Interviewer: The target is a DUF4397 domain-containing protein from Clostridia: MLFRQNLPNLQSKIRFLYAIPSSPAVDIYLDGSLFVKDSPFSNISCYESVEPGTHELQLYITGTYVTPLFTRNIDILPDTSLTVNIVTSGGGISILVLNDVNVKGNMTLSFLRFINLSSNAPLMSLSLPNNIVLFDNVEYLETTGYLPLSPGIYNLKVTFSAIAGLEKYINERRLQNGRYYTIYIIGLLNRQPQIGYIMVEDGRD

The starting minibinder is: MEFTLKVEETEDGNSEIIIYKDKKNGKRVPLAPVTVKKDEDVEKYVEEIIEAFETLKKSGNDVKLRVE

A model of the two together, with the target as the first chain:
């Protein structure tokens, strides 16, 4: 005789970031059902609830449902939040799956993650204006962890390995108590769409 | 990434929680200072920070926190 434990919430959450530059918009299907419609480059969807387990991800050029551009199984653990980044790797479509965090009850710190999704950029570093390096030489598709920071308003600087004098700025970004953020660097260095950033809160919309 | 949490008393009787990012060369970068007033419960703040790091670990984030 087996009793099932009544857990308060076994569902998970998933969102998608479409980070392939210079490509048509896509429709994103999960288990054969349309999940995100008409996702252009740089779009990040809202979180949507999903059951734990194995799910089939398929991408189609928007408005088609004939031959998928990409098919991949994703394993989703219970009570997790995921950002699935749709990227290029090895000349084809790939994904970078990130576990997002939203820890209730922590009112003391904020947390920051830095992700390089710019396929032609060299290693990137993120620093404070006084040259304190927060993330050093981050590779394309490298999964960093979260860095603890005091809550506040930040001005941040992005620098590039072996490119002296090239600096990009991310200014006046508020990090709130008990919240988790990711900065994504997207786009192409010296080409269209030009390199830029997306900063989002993780684990909640 | 590896971190160390220390609690220090300040001159005015408050406590300061400092989280260091531990570098491979043995050096530490002080991050995220938190001042705790002397009439507040420092242990509660430390417990909250520990819980946050454990949740990060359970979510597949590569973090390790040592409490000094």
């Amino acid at each position: 005789m087996l009793f099932r434990q009544n857990l308060p919430n076994l569902q998970s959450k998933i969102r998608f970031l479409y980070a392939i530059p210079s490509s048509p918009a896509v429709d994103i299907y999960l288990d054969g059902s349309l999940f995100v419609k008409d996702s252009p480059f740089s779009n990040i969807s809202c979180y949507e609830s999903v059951e734990p387990g194995t799910h089939e991800l398929q991408l189609y050029i928007t408005g088609t449902y004939v031959t998928p551009l990409f098919t991949r199984n994703i394993d989703i653990l219970p009570d997790t939040s995921l950002t699935v980044n749709i990227v290029t790797s090895g000349g084809g479509i790939s994904i970078l799956v990130l576990n997002d965090v939203n820890v209730k009850g922590n009112m003391t710190l904020s947390f920051l993650r830095f992700i390089n999704l710019s396929s032609n950029a060299p290693l990137m570093s993120l620093s404070l204006p006084n040259n304190i390096v927060l993330f050093d030489n981050v590779e394309y598709l490298e999964t960093t962890g979260y860095l603890p920071l005091s809550p506040g308003i930040y001005n941040l600087k992005v620098t590039f390995s072996a490119i002296a004098g090239l600096e990009k700025y991310i200014n006046e970004r508020r990090l709130q108590n008990g919240r988790y953020y990711t900065i994504y660097i997207i786009g192409l260095l010296n080409r269209q769409p030009q390199i830029g950033y997306i900063m989002v809160e993780d684990g909640r919309d | 990434m590896e971190f160390t949490l220390k609690v220090e008393e300040t001159e005015d009787g408050n406590s300061e929680i400092i989280i260091y990012k531990d570098k491979k060369n043995g050096k530490r970068v002080p991050l995220a200072p938190v001042t705790v007033k002397k009439d507040e419960d420092v242990e509660k703040y430390v417990e909250e920070i520990i819980e946050a790091f454990e949740t990060l670990k359970k979510s597949g984030n590569d973090v390790k926190l040592r409490v000094e």

Designer: All structures and outcomes here come from computation, and none is measured by experiment.

Interviewer: What happens with the binder replacements F3->I/L56->F?

Designer: Computed binding goes down. The binder's strand residue F3 rests on target L147 and P148, whereas isoleucine finds no lasting contact. On the helix, L56 touches target V101, F111, Y146 and Y180, but phenylalanine lies along G145 to P148, and the binder shifts. Either replacement could be responsible. The starting design remains the parent, the design each candidate is built on and compared with.

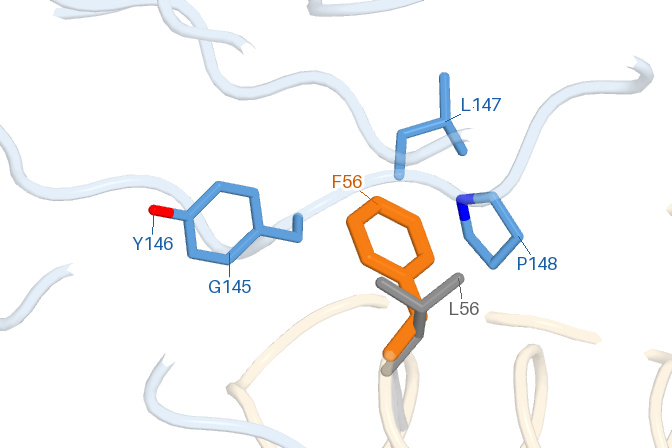
Binder L56->F near target G145, Y146, L147 and P148, with the old binder overlaid on the new pose, the old side chain gray, the new one orange and target residues blue. These views use one predicted model apiece and draw its polar contacts as dashes; the description keeps to bonds found in a majority of the models.

Interviewer: How does M1->F/A32->I fare?

Designer: Predicted affinity decreases sharply. In the binder's first strand, position 1 trades target G145 and Y146 for F135. In the third strand, position 32 leaves target P148 and L149 for L128, S150 and Y154, with a backbone hydrogen bond to S150. The new contacts apparently do not make up for the old ones.

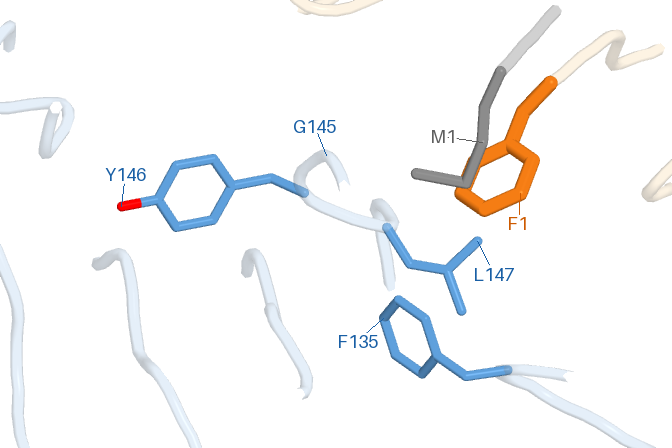
Binder M1->F with target F135, G145, Y146 and L147.

Interviewer: And V34->Y/N61->T?

Designer: That candidate is far inferior by the score. In the parent, strand residue V34 touches target T108, and loop residue N61 touches target Y146. The candidate cannot be placed reliably on the target, so there are no new contacts to interpret.

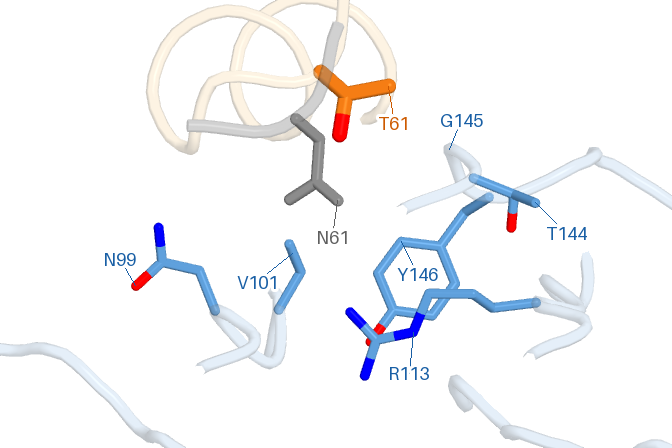
Binder N61->T with target N99, V101, R113 and T144 to Y146.

Interviewer: What about I50->V/N61->Q?

Designer: Computed binding goes up, and this becomes the parent. Glutamine, one methylene longer than asparagine, touches target G145 and hydrogen-bonds to the backbone of Y146. Binder M1 loses target Y146, and binder I19 loses target P148. Helix position 50 has no persistent contact either way, so the new hydrogen bond is a plausible explanation, though neither replacement is tested alone.

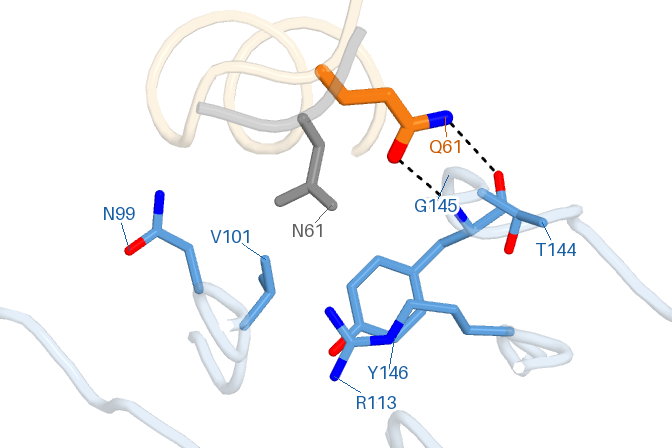
Binder N61->Q with target N99, V101, R113 and T144 to Y146.

Interviewer: What does A32->D/L56->K do?

Designer: It is predicted to destabilize the complex severely, and no dependable binding arrangement emerges. The parent's A32 sits against target L149, and its L56 against target V101, F111 and Y146. Burying charges against such nonpolar surfaces is generally costly, which may explain the loss.

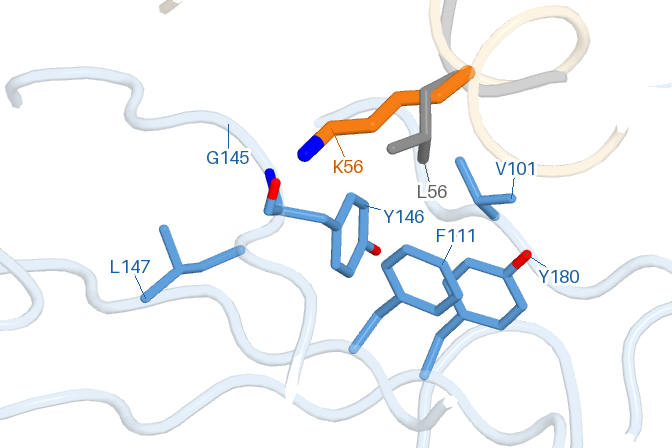
Binder L56->K, overlaid on the parent's pose, with target V101, F111, Y146 and Y180.

Interviewer: And P33->V on its own?

Designer: Predicted affinity increases, so V33 is carried forward. The binder backbone here hydrogen-bonds to target S150 both before and after, so the contacts do not explain the gain. Valine generally suits a strand better than proline and may support the local shape.

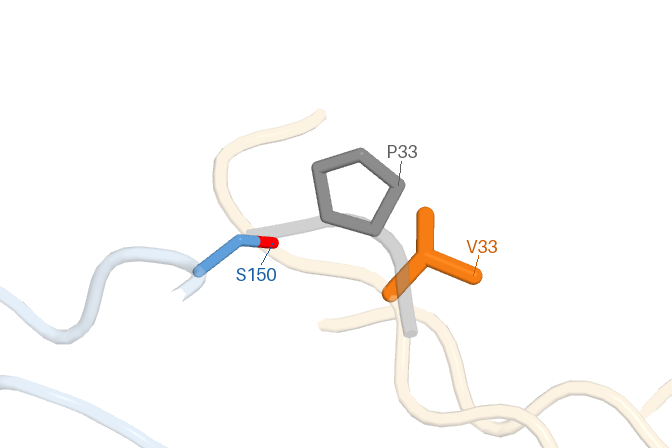
Binder P33->V beside target S150.

Interviewer: How about its neighbor, with A32->G?

Designer: Computed binding goes down steeply. Alanine's methyl group rests on target L149, while glycine only grazes S150. Binder M1 also loses target L147. This single replacement suggests that the methyl matters, through its packing, through keeping the strand less flexible, or both.

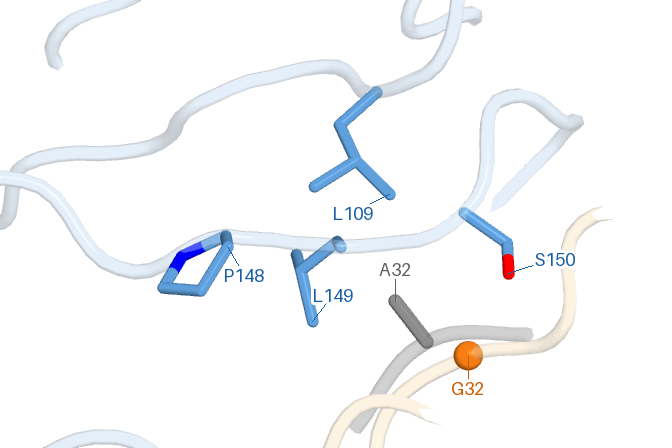
Binder A32->G with target L109, P148, L149 and S150.

Interviewer: What comes of V34->E/E48->G?

Designer: Predicted affinity is essentially unchanged, and the parent stays. Binder position 34 keeps target T108 but loses L109. On the helix, E48 only brushes target N106 and M107, while glycine hydrogen-bonds through its backbone to N106. Both positions may be tolerant, or the effects may cancel.

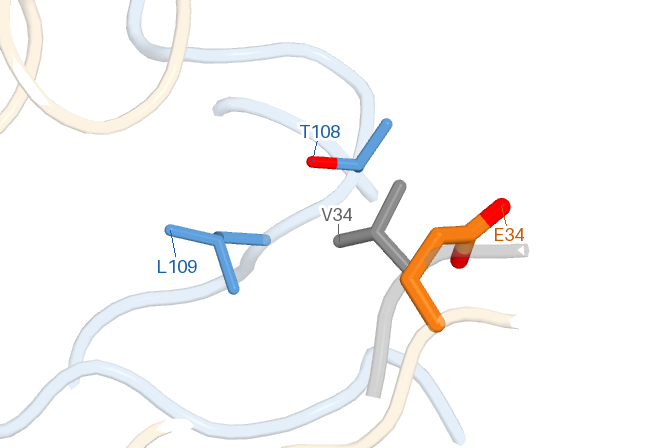
Binder V34->E with target T108 and L109.

Interviewer: And K21->Y/L56->S?

Designer: The pair is computed to be strongly unfavorable. In the binder's second strand, K21 hydrogen-bonds to the backbone of target L134, whereas tyrosine leans on L147. Serine at 56 only skims target V101, V103 and Y180, giving up leucine's nonpolar packing. Binder Q61 also loses its bond to target Y146. New contacts from binder M1 to target Y146 and binder K23 to target V133 seem insufficient to compensate.

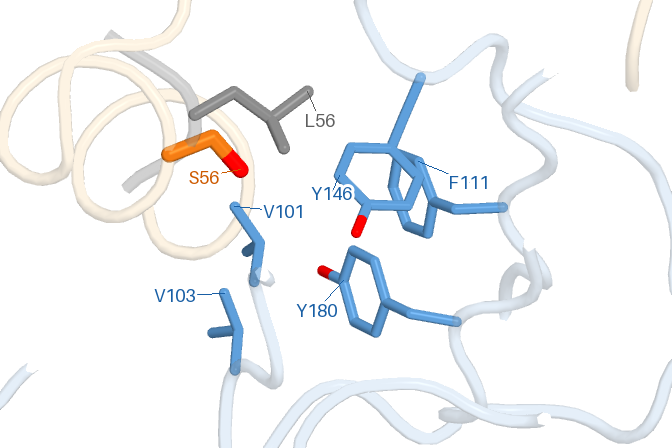
Binder L56->S with target V101, V103, F111, Y146 and Y180.

Interviewer: What is the effect of V29->L?

Designer: It is about level by the score and is not kept. The longer side chain on the third strand turns a glancing contact with target I132 into proper packing, while binder M1 loses target L147. An added contact need not bring a net gain.

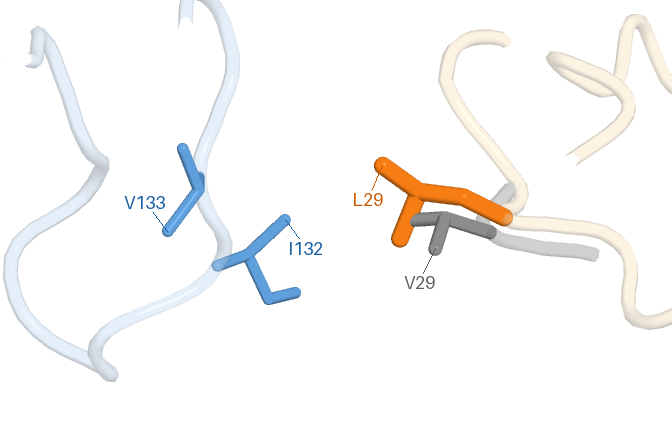
Binder V29->L with target I132 and V133.

Interviewer: And the charge reversal E9->K?

Designer: Computed binding holds steady, so the parent stays. Neither side chain at this first-strand position makes lasting contact with the target, which probably explains the indifference. Binder A52 picks up target N106 without evident benefit.

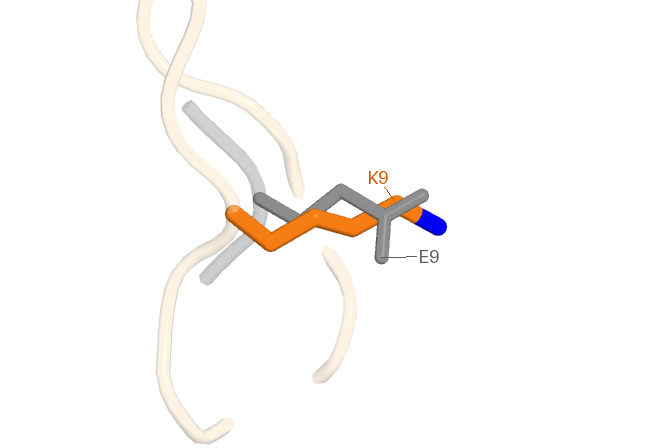
Binder E9->K, with no target residue near enough to draw.

Interviewer: How does L56->Y/Q61->E compare?

Designer: It is inferior by the score. Tyrosine leaves target V101 and F111, lies against F135 and G145 to L147, and hydrogen-bonds to the backbone of L134. The binder shifts, and its F3 loses target P148. Glutamate at 61 gives up the bond to target Y146 and sits near target E142, where like charges may repel. Both candidates with an aromatic residue at 56 shift, hinting that a ring fits leucine's site poorly.

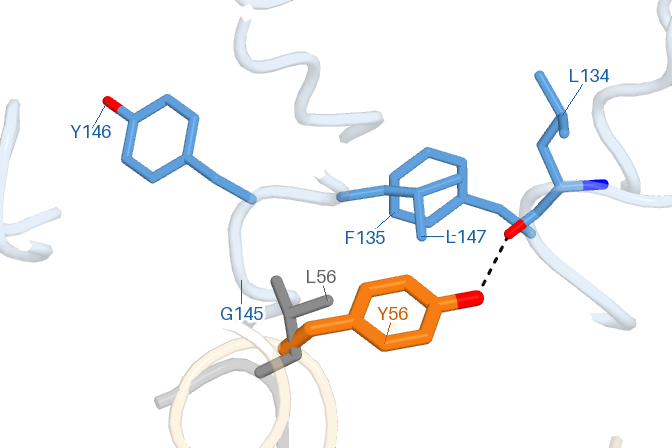
Binder L56->Y, with the old binder overlaid on the new pose, near target L134, F135 and G145 to L147.

Interviewer: What happens with A32->E/V34->N?

Designer: Predicted affinity decreases greatly. Glutamate trades target L149 for L109 and S150, hydrogen-bonding to the backbone and side chain of S150, while binder V33 loses its own bond there. Asparagine at 34 hardly reaches target T108, where valine touches both T108 and L109. The new polar bonds seem a poor exchange for the strand's original fit.

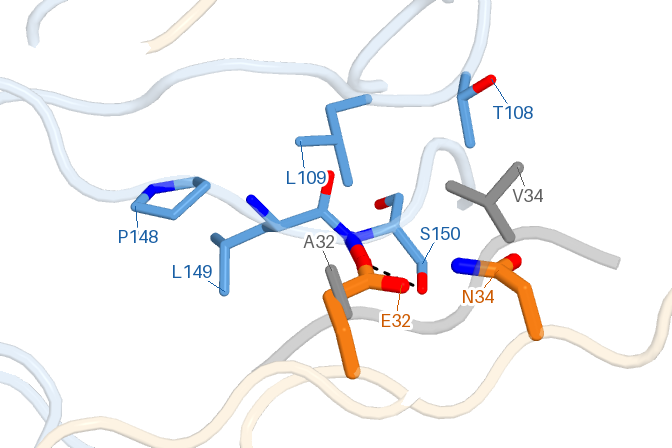
Binder A32->E/V34->N with target T108, L109 and P148 to S150.

Interviewer: And F3->M/I19->R?

Designer: That is predicted to destabilize the complex substantially. Methionine only grazes target L147 and P148, which phenylalanine covers. In the second strand, arginine swaps isoleucine's packing against target P148 for a hydrogen bond to its backbone. Binder A32 and V33 also lose target L149 and S150, respectively. The helix gains contacts, but the loosened strands probably outweigh them.

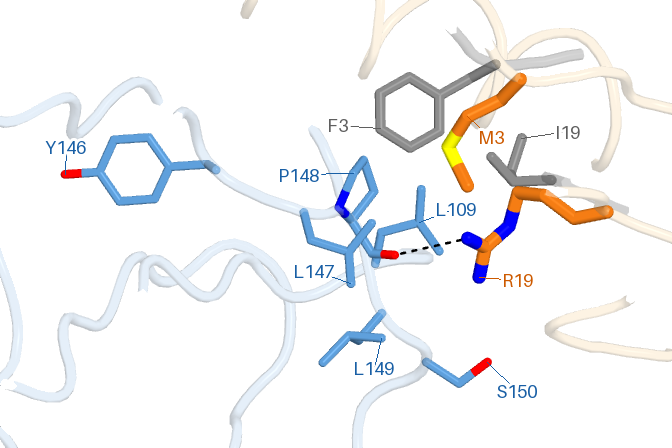
Binder F3->M/I19->R with target L109 and Y146 to S150.

Interviewer: What about K21->H/A32->G?

Designer: Computed binding goes down. Glycine again gives up target L149. Histidine rests on target L147 without lysine's bond to L134, while binder K23 gains a bond to the backbone of target V133. The loss is smaller than with A32->G alone, so H21 may partly compensate in this setting.

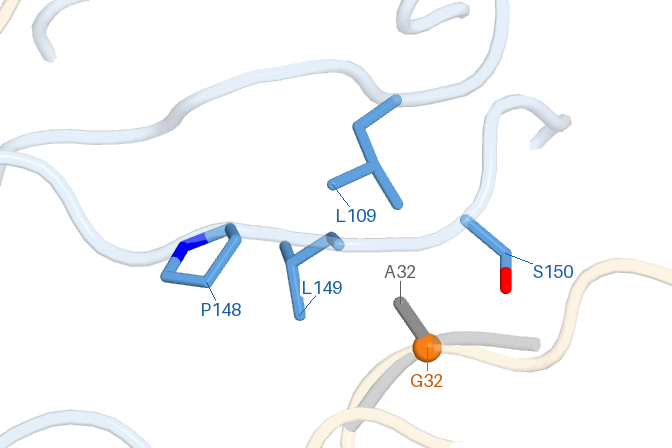
Binder A32->G near target L109, P148, L149 and S150.

Interviewer: How does T55->I/S59->N fare?

Designer: It is computed to be favorable and becomes the parent. Both positions lie on the helix. Isoleucine keeps threonine's contact with target V103 and offers it a more nonpolar surface. Asparagine retains the backbone hydrogen bond to target N99, adds a bond to that residue's backbone, and nestles against N99 and V101. Binder E48 gains a backbone bond to target N106, though binder L56 loses target F111. Either replacement, or both, may supply the gain.

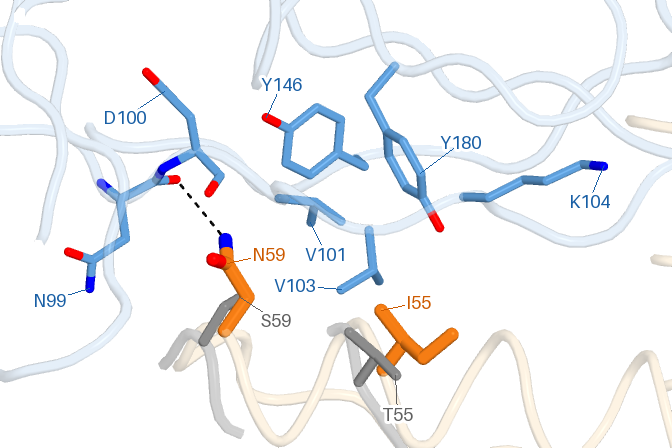
Binder T55->I/S59->N with target N99, D100, V101, V103 and K104.

Interviewer: And I49->T/F53->Y?

Designer: Predicted affinity decreases sharply, and the parent stays. Helix residue I49 sits against target L109, whereas the smaller, polar threonine only brushes L109 and N106. Tyrosine at 53 keeps phenylalanine's contact with target P148. Despite contacts gained elsewhere, lost packing at 49 or a poorly accommodated hydroxyl at 53 could account for the drop.

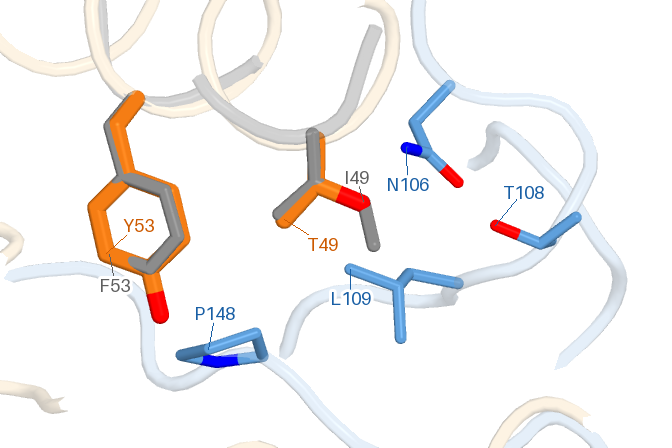
Binder I49->T/F53->Y with target N106, T108, L109 and P148.

Interviewer: Which design is best overall?

Designer: The one carrying P33->V/I50->V/T55->I/S59->N/N61->Q. It is far superior to the start by the score, and its interface is predicted with confidence. Its sequence is: MEFTLKVEETEDGNSEIIIYKDKKNGKRVPLAVVTVKKDEDVEKYVEEIVEAFEILKKNGQDVKLRVE

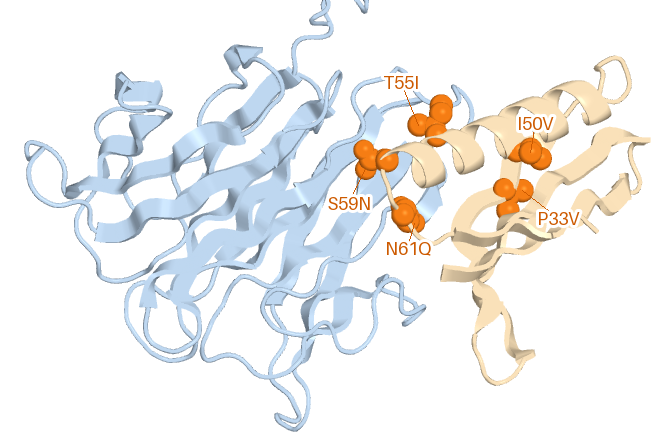
The whole final complex, with the target pale blue, the binder pale orange and side chains that differ from the start as orange spheres.

Interviewer: What does this target want from a binder?

Designer: The predictions favor nonpolar packing along target Y146 to L149, supplied by binder M1, F3, L31, A32, F53 and L56. Beside it, binder I19 and I49 cover target L109, and binder I55 meets target V103. Hydrogen bonds to the target's backbone surround this patch, with binder K21, N59 and Q61 reaching target L134, N99 and Y146, respectively. Neutral amides appear to suit 59 and 61.

The clearest preferences, from single replacements, are alanine over glycine at binder position 32 and valine over proline at 33, whose backbone bonds to target S150. Positions 9 and 29 tolerate the replacements tried. With less certainty, since the evidence comes from pairs, the predictions favor keeping phenylalanine at 3 and leucine at 56, and avoiding bulky or charged residues at 32, polar ones at 19 and 49, aromatic, charged or small polar ones at 56, and a negative charge at 61.